# Side-chain replacements at a nanobody interface with LolA

An aspartate in a loop of the bacterial lipoprotein carrier LolA stood out at the site, gathering a cluster of hydrogen bonds from the starting nanobody, the binder in this study. The complexes were computer models, and every binding outcome was a prediction drawn from them.

Target sequence: MDIKATELYNNFVKELVNSNGTTLEIEIIINQFENSTSSLAQVSIQNEKKFSLSSYEEFIFFIDDTIKTWDKNQRKLIIEDRIEGDLNFFDIFFGKKKNIKFTSLKQDSKKTELSFIIPSLDYSGEIIFDSINNKISSLKIFYDTNNYIKINVISVRKKIFKMPGDLNKLNYEVIDLRE

Starting nanobody: EVQLLESGGGLVQAGDSLRLSCAASGRSPILFTVGWFRQAPGKEREFVAAINTFSGSTYYADSVKGRFTISRDNAKNTVYLQMNSLKPEDTAIYYCAASSGFGTKYVHKNLRLNYWGQGTQVTVSS

Numbering ran sequentially along each chain, without an antibody scheme. Every replacement was made in the binder, and each mutant was compared with the template, the best design up to that point.

## 1. I30L and S55R

The grip of the I30L/S55R mutant on the target was predicted to loosen. Binder I30 in CDR1 had grazed target I28, I30 and I149, while S55 in CDR2 had hydrogen-bonded to target D86. Arginine may have been too long for that bond, but the mutant had no reliable pose, and neither replacement could be singled out.

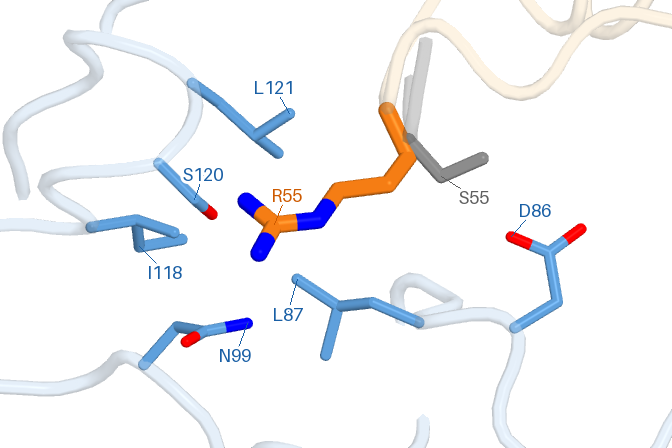
S55R near target D86 and L87, overlaid on the template's pose, with the old side chain gray, the new one orange and target residues blue. Only one of the repeated predictions is pictured each time, with dashes for its possible hydrogen bonds; the discussion ignores those that don't recur across predictions.

## 2. S55D and Y106H

With S55D and Y106H, predicted binding went down, and the placement became uncertain. Aspartate would have set a negative charge beside target D86. In CDR3, Y106 had hydrogen-bonded to target D81 and packed against D81, L177 and E179, a span perhaps too wide for histidine.

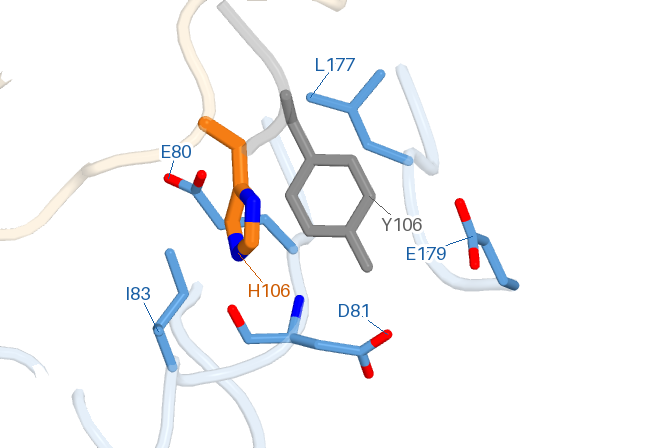
Y106H near target D81, L177 and E179, overlaid on the template's pose.

## 3. F54Y

All told, the F54Y mutant was predicted to bind more weakly. F54 in CDR2 had nestled among target L87, N88, F89, I141 and Y143, its backbone hydrogen-bonded to Y123. No dependable pose emerged with tyrosine, suggesting that this largely nonpolar pocket accommodated a hydroxyl poorly.

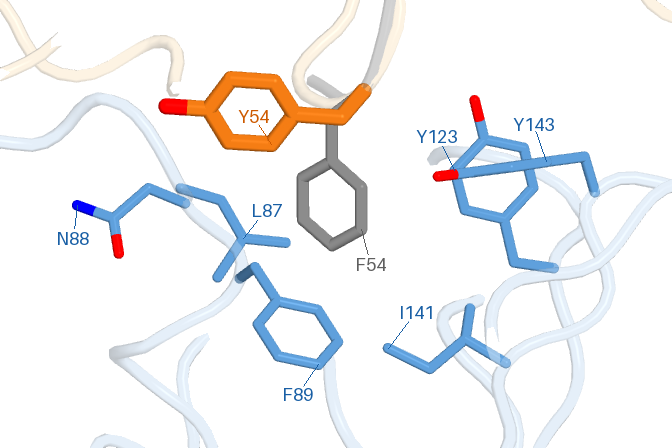
F54Y among target L87, F89 and Y143, overlaid on the template's pose.

## 4. G26S and F102P

As for G26S with F102P, modelled binding was looser, and the pose was unresolved. G26 in CDR1 had brushed target N35, and F102 in CDR3 had packed against target I60, F62 and F90. Proline removed the aromatic ring and constrained the backbone, although serine may also have contributed.

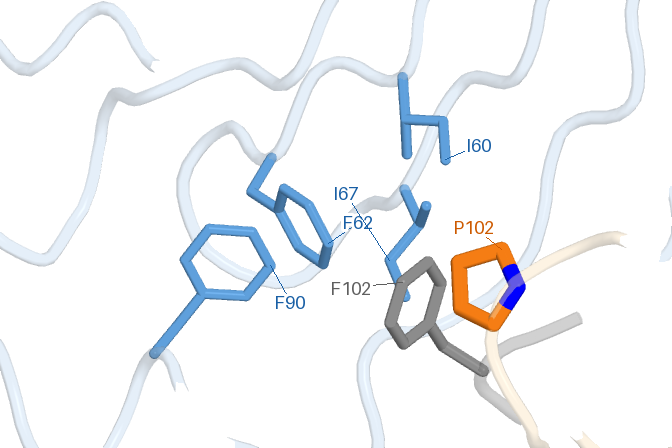
F102P beside target I60, F62 and F90.

## 5. F54L

The F54L mutant's predicted grip slackened, and it could not be placed with confidence. Leucine retained hydrophobicity but offered target F89 and Y143 no flat ring. Taken with F54Y, this implied that the pocket selected for shape as well as nonpolar character.

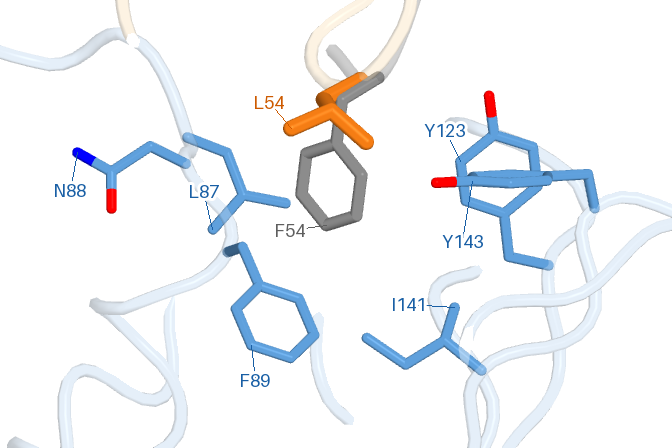
F54L among target L87, F89 and Y143, overlaid on the template's pose.

## 6. G26N

When G26N was made alone, computed binding fell and no trustworthy pose remained. The glycine's faint contact with target N35 hardly explained this. CDR1 may have needed a backbone conformation, or a close approach, that a side chain hindered.

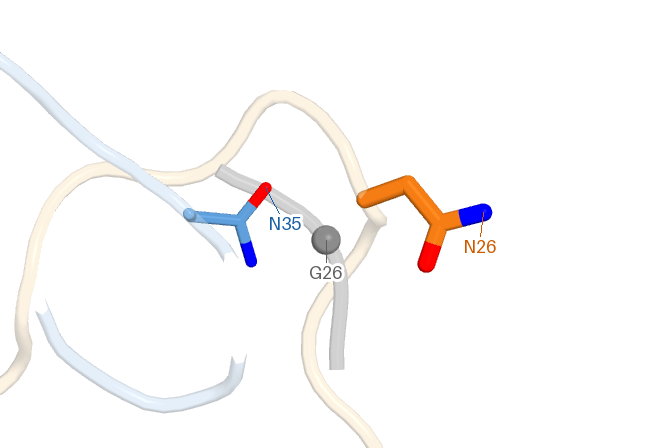
G26N beside target N35.

## 7. Y59K

Overall, the Y59K mutant was predicted to bind about as well as the template. Y59 in CDR2 had only skimmed target I83 and D86, and lysine made no lasting contact, consistent with a peripheral position. Binder F102 gained packing against target I67, but the replacement was not retained.

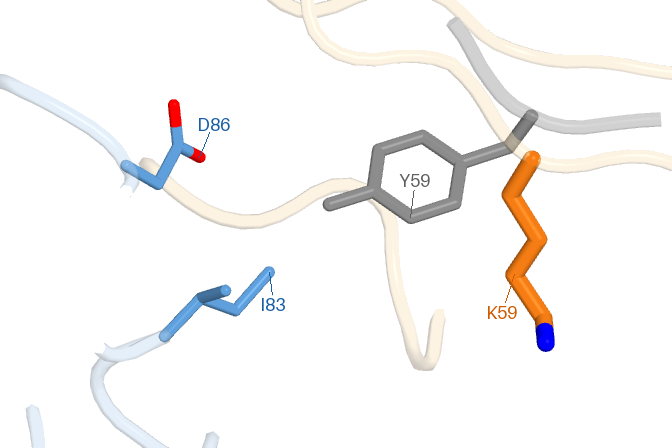
Y59K near target I83 and D86.

## 8. N52S

For N52S, the model indicated looser binding and gave no firm pose. N52 in CDR2 had hydrogen-bonded to target D86. Serine can also donate a hydrogen bond, but was probably too short to preserve this one.

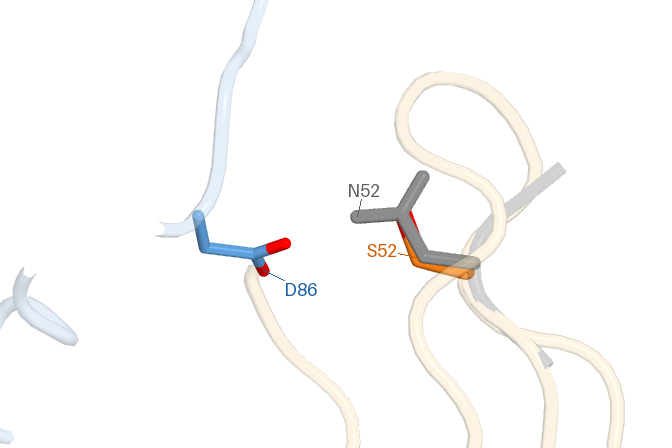
N52S beside target D86.

## 9. L113E and N114S

The grip of the L113E/N114S mutant was predicted to tighten greatly, and it became the template. In CDR3, L113 had only brushed target Q74, K76 and I175. Glutamate formed a salt bridge with K76 and packed against I175, despite the nearby like charge of target E173. Binder position 114 grazed Q74 both before and after.

The pose shifted: binder F102 reached target I67, and Y106 gained a hydrogen bond to target E179 while losing its packing against D81. The salt bridge was a plausible source of the gain, though the replacements were never separated.

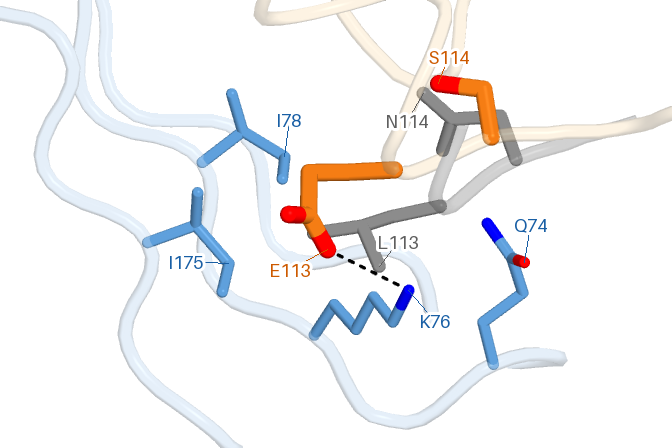
L113E and N114S near target Q74, K76 and I175, with the old binder overlaid on the new pose.

## 10. F54E and Y115M

On introducing F54E and Y115M, predicted binding dropped sharply, leaving no credible pose. Glutamate would have buried a charge where F54 had packed against target L87, F89 and I141. Methionine, for its part, could not reproduce the hydrogen bond to target D71 made by Y115, a CDR3 residue that had also rested on target Q74.

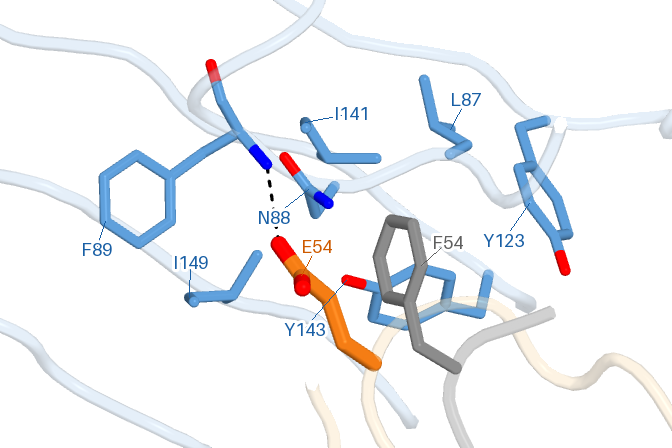
F54E among target L87, F89, Y123 and I141.

## 11. T33I

On balance, the T33I mutant was predicted to bind more strongly, and it was carried forward as the template. Neither threonine nor isoleucine at this CDR1 position touched the target steadily. Elsewhere, binder F102 gained packing against target N88, and binder N110 against target L177. The effect was presumably indirect, with the more hydrophobic side chain perhaps supporting the binder's loops.

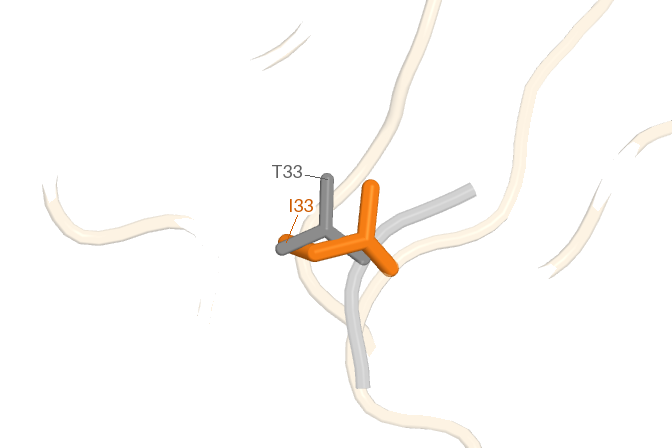
T33I, with no target residue close enough to be drawn.

## 12. T53V and N110D

In the case of T53V with N110D, modelled binding was far looser. T53 in CDR2 had lightly touched target Q32, F33, Y123 and Y143; valine grazed only Q32 and Y143. N110 in CDR3 had hydrogen-bonded to target E80 and packed against L177, whereas aspartate held no steady contact, possibly repelled by E80. The pose moved, breaking hydrogen bonds from binder A24, G26 and R27 to target F33, N35 and S39, respectively.

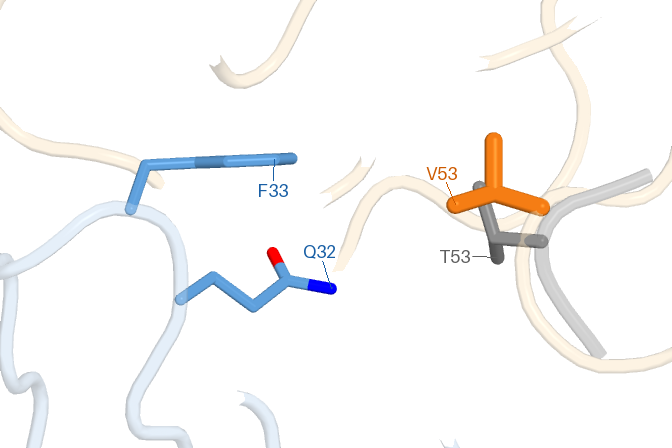
T53V beside target Q32 and F33.

## 13. P29Y and E113V

The P29Y/E113V mutant's computed grip weakened greatly. P29 in CDR1 had packed against target E57 and E58, but the bulkier tyrosine found no stable contact. Valine forfeited the salt bridge to target K76 and merely brushed Q74. In the shifted pose, binder S28 bonded to target Q32 and Y143, apparently too little to offset the hydrogen bonds lost by binder A24, G26 and R27.

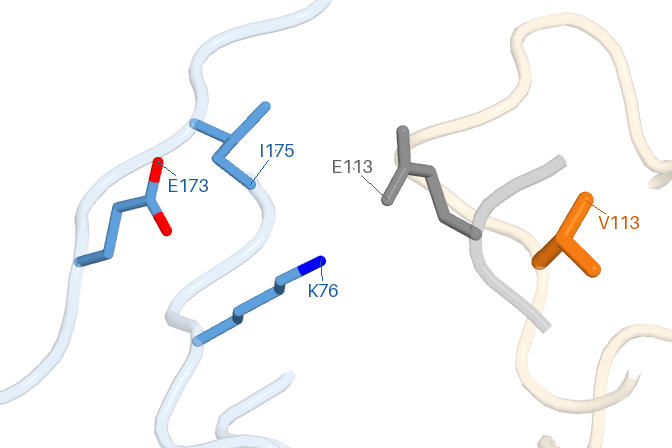
E113V near target K76, E173 and I175.

## 14. R27K and F102I

With R27K and F102I in place, predicted binding declined. In CDR1, lysine kept the arginine's salt bridge to target E57 and its hydrogen bonds to S39 and the S38 backbone, but packed against S39 and E57 instead of T37. Isoleucine at 102 still met target I60, F62 and I67 but lost N88 and F90, suggesting that it underfilled the patch. Binder K105 also left target I83, and new hydrogen bonds from binder R72 and Y115 did not appear to compensate.

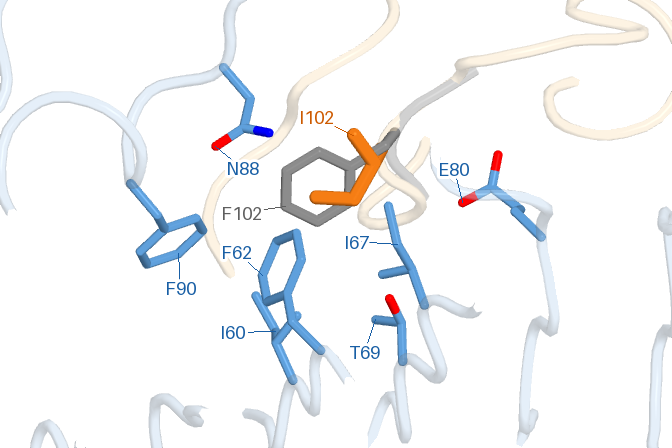
F102I among target I60, F62, I67, N88 and F90.

## 15. G26R and E113T

Taken as a whole, the G26R/E113T mutant was expected to bind far more weakly. The backbone hydrogen bond from G26 to target N35 disappeared, and arginine only skimmed target Q32, T37 and E57. Threonine, short and uncharged, lost the bridge to target K76 and grazed I78 and L177. The binder shifted, its I30 gaining packing against target I60 and F90 while its A24 and R27 lost hydrogen bonds.

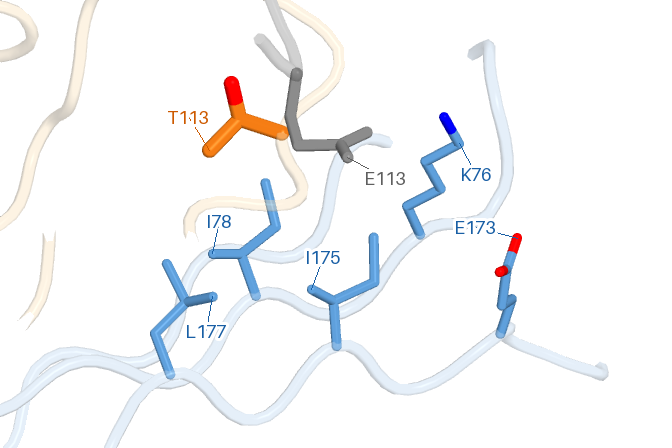
E113T near target K76, I78 and L177.

## 16. F102Y and E113G

Regarding F102Y with E113G, predicted binding was much looser. Tyrosine preserved the phenylalanine's contacts except that with target N88, whereas glycine gave up the K76 salt bridge and close packing against I175. Binder K109 gained contact with target L177, but binder R27 and I30 lost hydrogen bonds. The missing glutamate seemed the likelier cause, although it was not isolated.

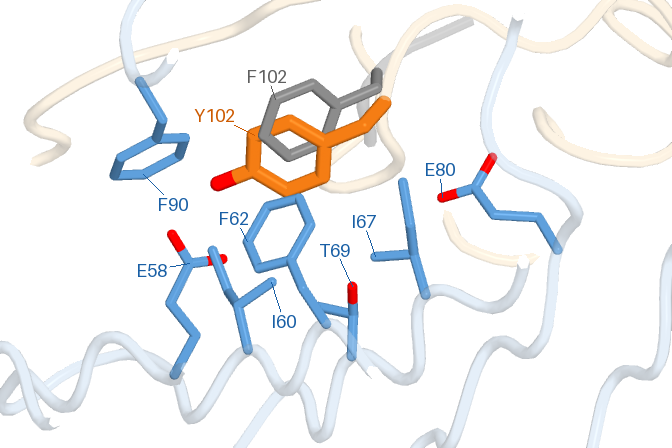
F102Y among target I60, F62, I67 and F90.

## The resulting design and the target's preferences

The best design came from mutant 11 and carried T33I, L113E and N114S. It was predicted to bind far better than the starting nanobody, with a confidently modelled interface.

Final nanobody: EVQLLESGGGLVQAGDSLRLSCAASGRSPILFIVGWFRQAPGKEREFVAAINTFSGSTYYADSVKGRFTISRDNAKNTVYLQMNSLKPEDTAIYYCAASSGFGTKYVHKNLRESYWGQGTQVTVSS

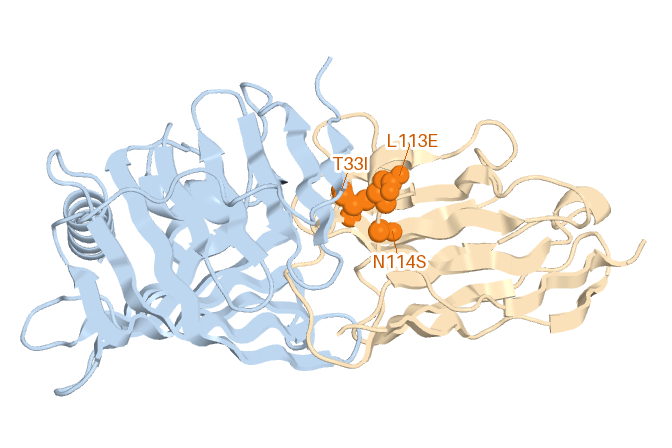
The whole final complex, with the target pale blue, the binder pale orange and side chains that differ from the start as orange spheres.

The predictions favored phenylalanine at two largely nonpolar sites: binder F54 against target L87, F89, L121 and Y123, and binder F102 against target I60, F62, I67 and F90. The evidence was firmest at 54, where tyrosine and leucine each lowered predicted binding on their own.

Around these anchors, the models favored matched polar groups: binder E113 facing target K76, R27 facing E57, N110 facing E80, and the tyrosines at 106 and 115 facing E179 and D71. Glycine at binder 26 and proline at 29 suited the close approach of CDR1, and isoleucine at 33 helped without steady target contact. Binder N52 mattered in the starting design, although its bond to target D86 was absent from the final interface.

The changes to avoid, on these predictions, were a side chain at 26, departure from phenylalanine at 54 or 102, new acidic residues beside target E80 or D86, and loss of the glutamate at 113. Those involving 102, 113 and the new acidic residues rested on paired replacements and were correspondingly less certain.